Q: What surface does the binder cover on this target, a bacterial hydrogenase maturation protease?

Target: MGLVVKIEDLLHQKTCIVGMGNYLKRDDAAGLFVVEGLKKRGVPGGVILMNVEDVPENYAYQIAELDCDNVLIVDAVQSGGEVGSVLFGRLCEMEEIAGDYSTHKLSLALTGKILEKYHKKVWLLGIEVRDTGFGAGLSNEVNQSVRLICDLIVDYITEDQKEPVYEH

Starting binder: MTNREKVEILYEALAKEYGEDLSLSLRPDGDGFDNVVVTDESGKILKKLSKEEINEILEEAVK

The predicted pose of the binder on its target:
Amino acid sequence: MGLVVKIEDLLHQKTCIVGMGNYLKRDDAAGLFVVEGLKKRGVPGGVILMNVEDVPENYAYQIAELDCDNVLIVDAVQSGGEVGSVLFGRLCEMEEIAGDYSTHKLSLALTGKILEKYHKKVWLLGIEVRDTGFGAGLSNEVNQSVRLICDLIVDYITEDQKEPVYEH
Amino acid sequence: MTNREKVEILYEALAKEYGEDLSLSLRPDGDGFDNVVVTDESGKILKKLSKEEINEILEEAVK
């Protein structure tokens, strides 16, 4: 069962996509911009989009009550990879591997444990970042990652809902 | 080739070699990727692909 294939299977099930971060801390806002990008593109029904900023634990019970089986959290990470790298996996497995991979790690771990207790599968879509200083806007590398993620998610969601394609 | 198609081709090629319980880290660079890291379920790095290796996999898939 592959990571990329699981993203497709995930998005074909009832899914809530949760963006987190801080708009005033440069690349720390990457997850928020992913959800905002998805909102602007207008994803089909059946996928719930939420921005929880840097307090996902304040939304944990609200998310637990949603009619969804999967929760995909999109967050900036600092796990030693190249800036702009995109990774995907089960949140619980990623917490086991990495130490302090995010300034939001404790909040994210608590949120994940609550959601798993309520039988949600919790996944992390991480964007490797470096510049989380005070300021607005994403670095060029992270901006490319946000675009990639938005393109992938929209493509997966709309593929099963496409009408027959006329070439052009 | 769409980004979805590229990612699926990369995953399928790597899963064939390393098994289906792998994680990928992908770094976009323009219309492609310049770094892919393959890890197992324990977080052990199995392979780091250069841009050239990535493009080789993608080119082979269109033959």
């Amino acid at each position: 069962m592959g990571l990329v294939v699981k993203i497709e299977d995930l998005l074909h099930q009832k899914t809530c996509i949760v963006g987190m971060g801080n708009y005033l801390k440069r690349d720390d806002a990457a997850g928020l911009f992913v959800v905002e990008g998805l909102k602007k593109r207008g994803v089909p029904g059946g996928v719930i989009l939420m921005n929880v900023e840097d307090v996902p634990e304040n939304y944990a019970y609200q998310i637990a009550e949603l009619d969804c089986d999967n929760v995909l959290i999109v967050d900036a990470v600092q796990s030693g990879g190249e800036v702009g790298s995109v990774l995907f996996g089960r949140l619980c497995e990623m917490e086991e591997i990495a130490g302090d991979y995010s300034t939001h790690k404790l909040s994210l771990a608590l949120t994940g444990k609550i959601l798993e207790k309520y039988h949600k599968k919790v996944w992390l879509l991480g964007i490797e970042v470096r510049d989380t200083g005070f300021g607005a806007g994403l670095s060029n590398e992270v901006n490319q990652s946000v675009r990639l993620i938005c393109d992938l998610i929209v493509d997966y969601i709309t593929e099963d809902q496409k009408e027959p394609v006329y070439e052009h | 080739m769409t980004n979805r198609e590229k990612v699926e081709i990369l995953y399928e090629a790597l899963a064939k070699e390393y098994g289906e319980d792998l994680s990928l880290s992908l770094r976009p660079d323009g219309d492609g990727f310049d770094n892919v890291v393959v890890t197992d379920e324990s977080g052990k790095i199995l392979k780091k692909l250069s841009k050239e290796e990535i493009n080789e996999i993608l080119e082979e898939a269109v033959k």

A: It covers an exposed strand around Val86, the helix running through Leu148 and Tyr156, and the target's N-terminus. All structures and binding outcomes here are computed, not measured.

Q: Each variant is compared with its parent, the best design so far, and all mutations are in the binder. Is the Glu8 to Arg variant a weaker or stronger partner for the target?

A: Neither, by prediction, so the parent stays. Glu8, in the binder's first helix, lies near the target's own Glu8. Arginine removes that like-charge pairing but finds no lasting contact.

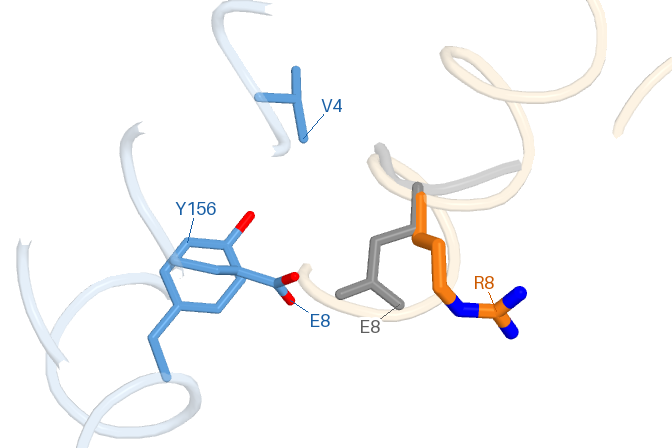
Glu8 to Arg near target Val4, Glu8 and Tyr156, with the old side chain gray, the new one orange and target residues blue. Only one of the repeated predictions is pictured each time, with dashes for its possible hydrogen bonds; the description keeps to bonds found in a majority of the models.

Q: Is Arg27 to Val expected to increase affinity?

A: No, a large decrease is expected. Arg27, on the binder's first strand, hydrogen-bonds to the backbone of target Val83 and rests against Ser85. Valine's side chain cannot make that bond, and no reliable bound arrangement emerges.

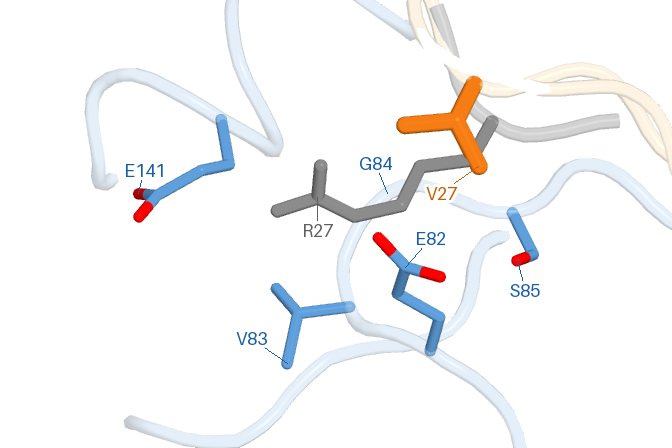
Arg27 to Val beside target Glu82, Val83 and Ser85.

Q: If we make Asn3 to Tyr and Glu8 to Asp, do we lose affinity?

A: No, a gain is predicted, and this becomes the parent. In the first helix, Asn3 touches only target Leu148, while the larger tyrosine also reaches Asp151 and Leu152. Asp8 remains near target Glu8 but adds a hydrogen bond to Tyr156. Binder Val7 and Tyr11 lose some packing. Either mutation, or both, could explain the gain.

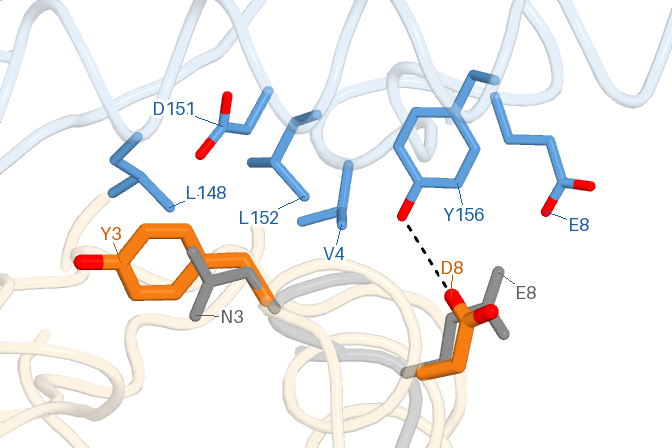
Asn3 to Tyr and Glu8 to Asp, with target Leu148, Asp151, Leu152 and Tyr156.

Q: Does Leu24 to Ile with Glu41 to Tyr strengthen binding?

A: No, modelled binding gets much weaker. Before and after, strand position 24 only grazes target Val86 and Leu87, and loop position 41 grazes Ile97. Binder Tyr3, Arg4 and Pro28 each lose a contact, suggesting a shifted fit that cannot be pinned on either mutation.

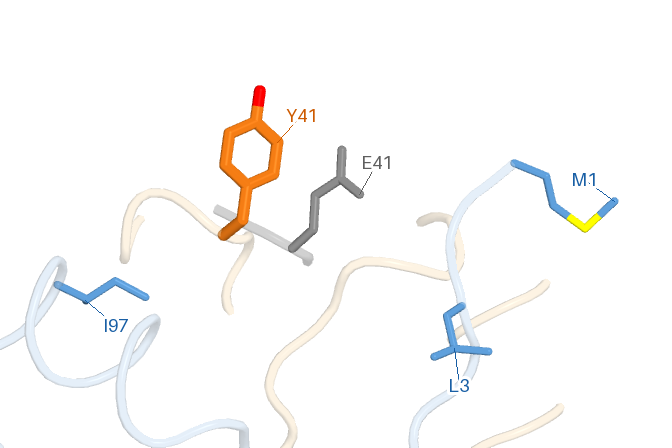
Glu41 to Tyr with target Met1, Leu3 and Ile97.

Q: True or false: Arg4 to Gln changes binding very little.

A: False; predicted binding deteriorates sharply. From the first helix, Arg4 forms a salt bridge with target Glu8 and lies against Asp155, Tyr156 and Glu159. The shorter, neutral glutamine probably suits this acidic patch poorly, and the binder's placement becomes uncertain.

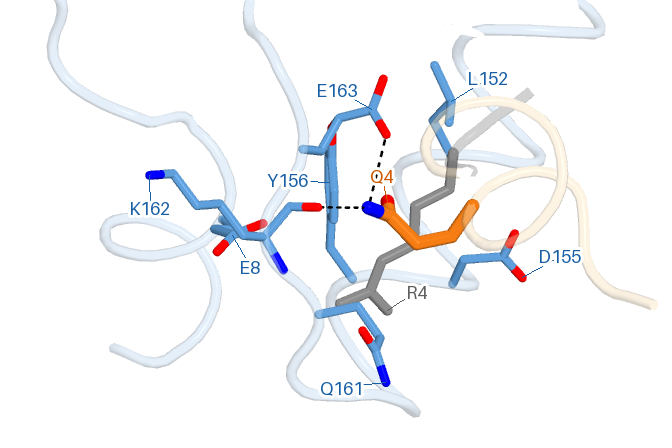
Arg4 to Gln near target Glu8, Asp155 and Tyr156.

Q: Is the Ser25 to Ile variant a weaker or stronger partner?

A: Stronger, the prediction says, and it becomes the parent. Ser25, on the first strand, hardly meets the target, whereas isoleucine packs against Leu87. Binder Leu26 also gains contact with target Leu148, and binder Lys48 gains a salt bridge to Glu82. A branched, strand-favoring hydrophobe plausibly seats this edge better.

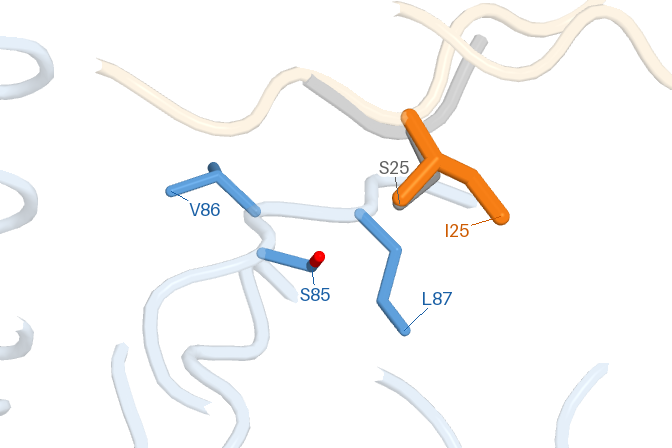
Ser25 to Ile beside target Ser85, Val86 and Leu87.

Q: Are Glu20 to Leu and Phe33 to Tyr together expected to increase affinity?

A: No, a steep drop is expected, with no dependable docking. Glu20, in a loop, only brushes target Met1 and Gly2, while Phe33, on the second strand, packs against Leu148. A hydroxyl may be unwelcome there, but the two effects cannot be separated.

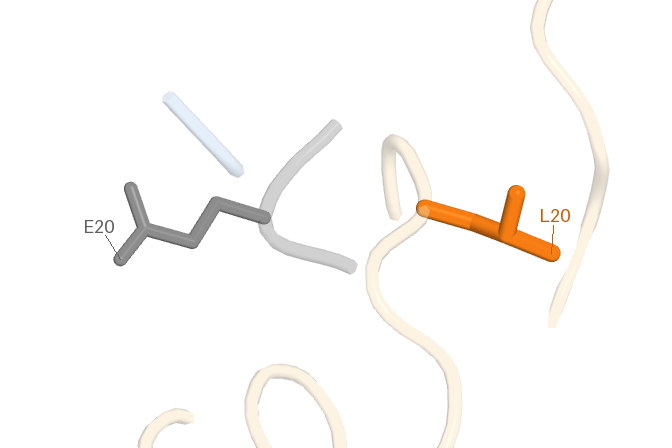
Glu20 to Leu, with the variant laid onto the parent's pose and no target residue close enough to draw.

Q: If we make Ile25 to Met, do we lose affinity?

A: Yes, computed affinity falls. Methionine still touches target Leu87, but binder Lys48 loses its salt bridge to Glu82. A flexible, unbranched side chain may brace the strand less well.

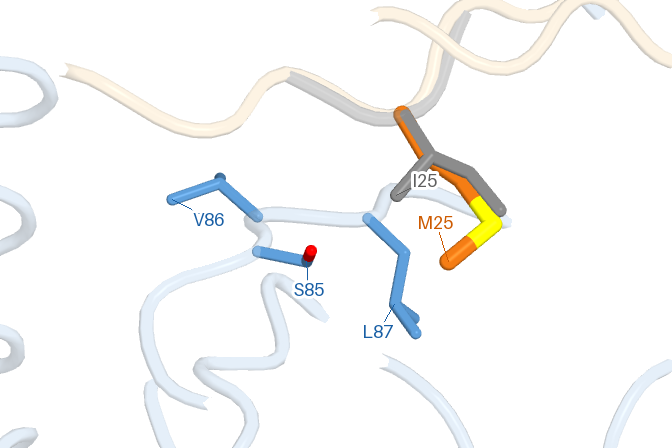
Ile25 to Met beside target Ser85, Val86 and Leu87.

Q: Does Pro28 to Ala strengthen binding?

A: No, predicted binding gets far weaker. Pro28, on the first strand, nestles against target Gln144, Ser145 and Leu148. Alanine loses Ser145, while binder Leu26 loses Leu148 and Arg27 trades Ser85 for Gly84. Proline's rigid ring seems to position its neighbors too.

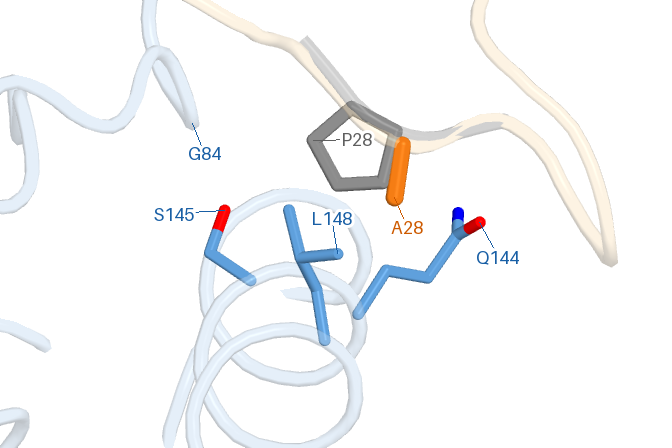
Pro28 to Ala with target Gln144, Ser145 and Leu148.

Q: True or false: Arg4 to Gln with Asp21 to Glu changes binding very little.

A: False; modelled binding deteriorates badly, leaving no trustworthy complex. In this parent, Arg4 forms its salt bridge with target Glu159, while loop residue Asp21 scarcely reaches Met1. The earlier single mutation suggests that losing arginine is enough.

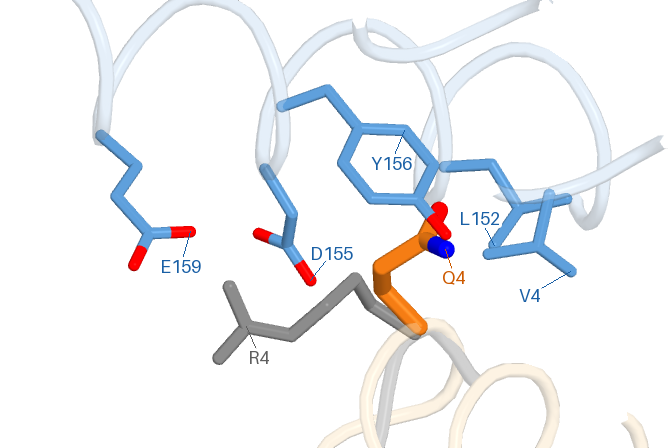
Arg4 to Gln near target Asp155, Tyr156 and Glu159, with the variant laid onto the parent's pose.

Q: Is the variant with Arg27 to Trp and Pro28 to His a weaker or stronger partner?

A: Much weaker, by prediction, and its position is unresolved. It gives up Arg27's bond to the target's Val83 backbone and its salt bridge to Glu82, plus proline's fit against the target helix. Either loss might suffice.

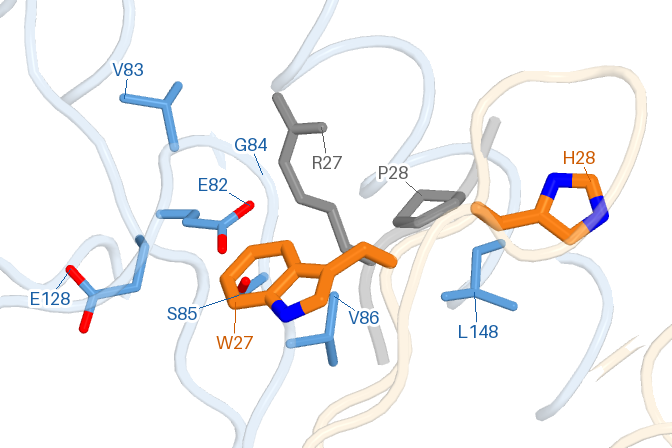
Arg27 to Trp and Pro28 to His near target Glu82, Val83 and Leu148, with the variant laid onto the parent's pose.

Q: Is Leu24 to Tyr expected to increase affinity?

A: No, a large decrease is expected, without a credible bound structure. Leu24 makes only glancing contact with target Leu3 and Val86, so the contacts do not explain this.

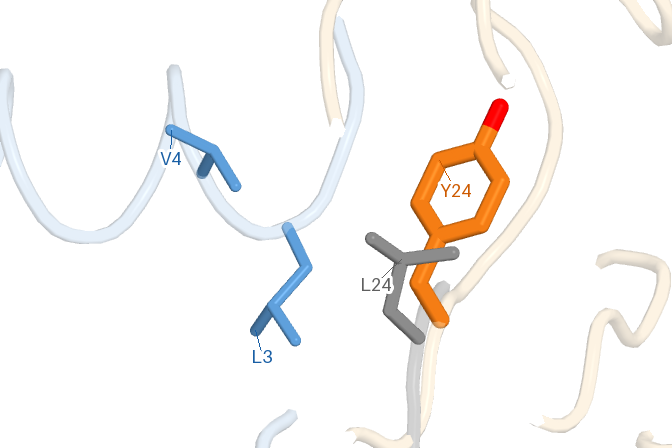
Leu24 to Tyr near target Leu3 and Val4, with the variant laid onto the parent's pose.

Q: If we make Pro28 to Phe, do we lose affinity?

A: Yes, predicted affinity falls steeply. The binder docks differently: Phe28 pairs its backbone with target Val86 and packs against Val86 and Leu152, away from proline's site by Gln144 and Ser145. That site apparently suits neither a bulky ring nor little alanine.

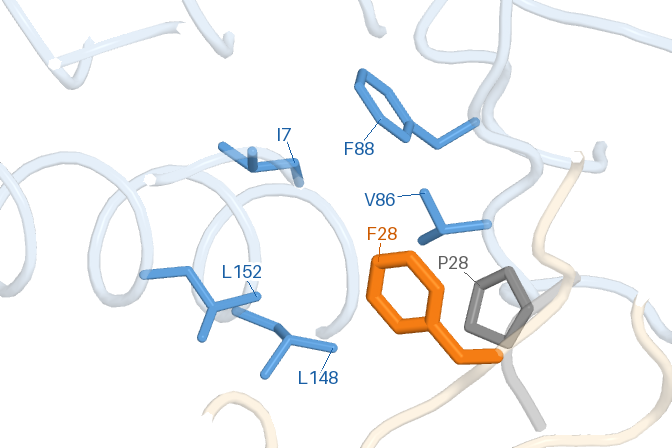
Pro28 to Phe near target Val86, Leu148 and Leu152, with the parent laid onto the new pose.

Q: Does Thr2 to Asn strengthen binding?

A: No, computed binding stays about the same, and the parent is kept. Thr2, just before the first helix, skims target Asp155, and asparagine hydrogen-bonds to it. Such a peripheral bond may merely replace one to water.

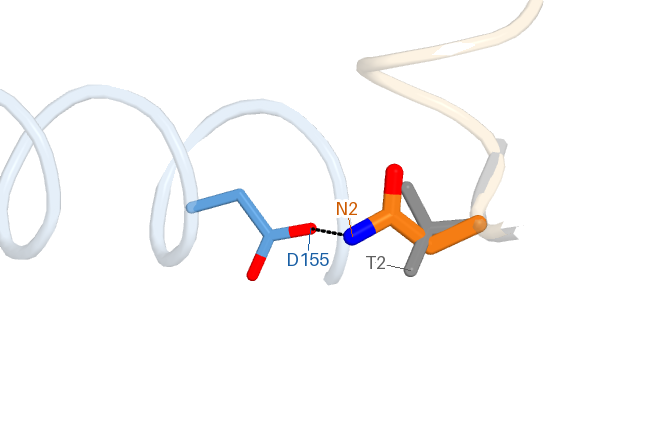
Thr2 to Asn beside target Asp155.

Q: True or false: Leu26 to Phe changes binding very little.

A: False; predicted binding deteriorates greatly. The backbone hydrogen bond from this strand to target Val86 survives, but leucine's packing against Leu148 is lost. The broad, flat ring probably fits poorly between the target's strand and helix.

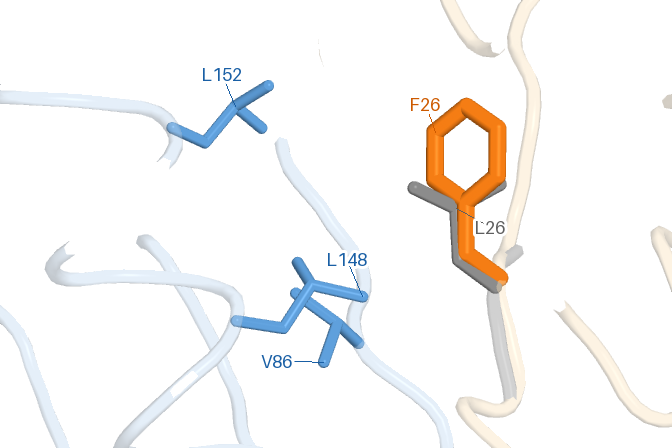
Leu26 to Phe with target Val86, Leu148 and Leu152.

Q: Is the Phe33 to Met variant a weaker or stronger partner?

A: Far weaker in the model, with no convincing placement. Phe33 covers target Leu148. Methionine is also hydrophobic, so the ring's shape likely matters, perhaps for the binder's own fold too.

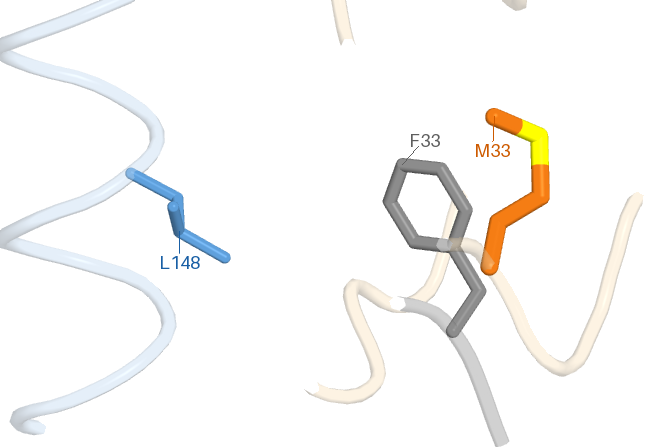
Phe33 to Met beside target Leu148.

Q: Are Tyr3 to Arg and Pro28 to Ser together expected to increase affinity?

A: No, a large decrease is expected, and docking becomes unreliable. Both original rings pack against target Leu148, and both replacements are more polar. Given the other results at position 28, the Tyr3 mutation need not be responsible.

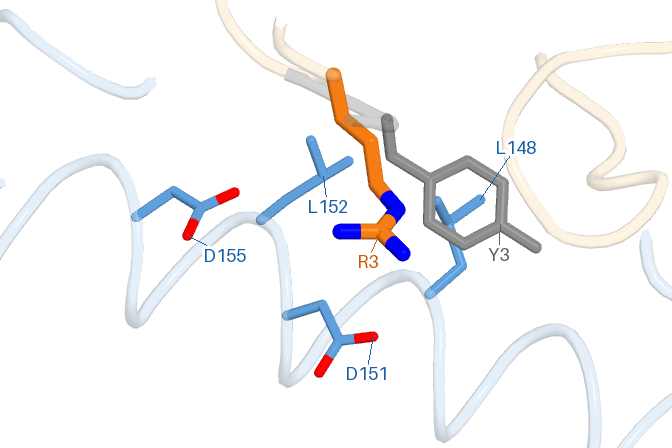
Tyr3 to Arg with target Leu148, Asp151, Leu152 and Asp155.

Q: If we make Asp8 to Asn and Lys48 to Gln, do we lose affinity?

A: Yes, modelled affinity falls. Asn8 keeps the hydrogen bond to target Tyr156. On the third strand, Gln48 cannot keep lysine's salt bridge to target Glu82, and binder Asn35 loses its hydrogen bond there too. That points toward position 48 without isolating it.

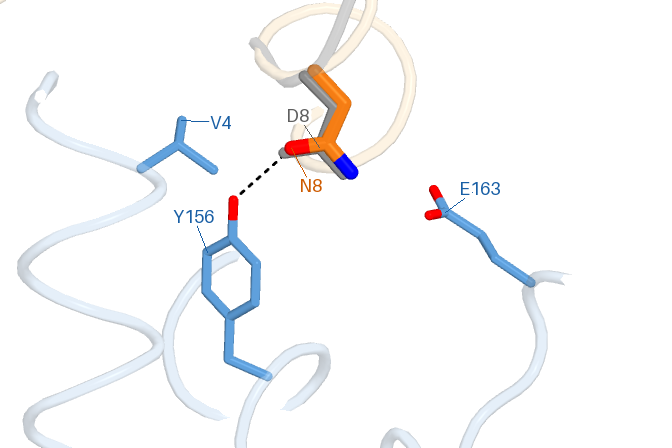
Asp8 to Asn near target Val4, Tyr156 and Glu163.

Q: Which design comes out best?

A: The one carrying Asn3 to Tyr, Glu8 to Asp and Ser25 to Ile. It is predicted to bind far better than the start, with a confidently modelled interface.

Final binder: MTYREKVDILYEALAKEYGEDLSLILRPDGDGFDNVVVTDESGKILKKLSKEEINEILEEAVK

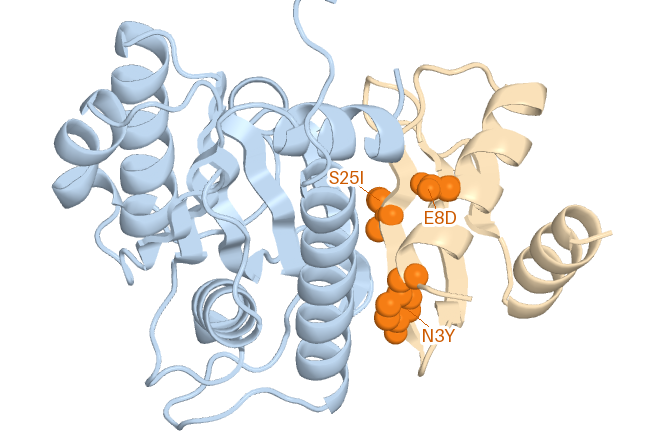
The final complex, target pale blue and binder pale orange, with side chains that differ from the start as orange spheres.

Q: What does this target want from a binder?

A: The predictions favor a close hydrophobic fit around target Leu148, supplied by binder Leu26, Pro28, Phe33 and Tyr3, though tyrosine's gain comes paired with Asp8, which bonds to target Tyr156. They favor a strand that pairs with target Val86 and presents a branched hydrophobe, Ile25, to Leu87.

On the flanks they favor positive side chains: Arg4 by the target's Asp155 and Glu159, and Arg27 and probably Lys48 by its Glu82.

They disfavor removing either arginine, replacing Pro28, putting aromatic rings at binder positions 24 or 26, and swapping Ile25 or Phe33 for flexible methionine. An extra hydrogen bond at the rim brings no predicted benefit on its own.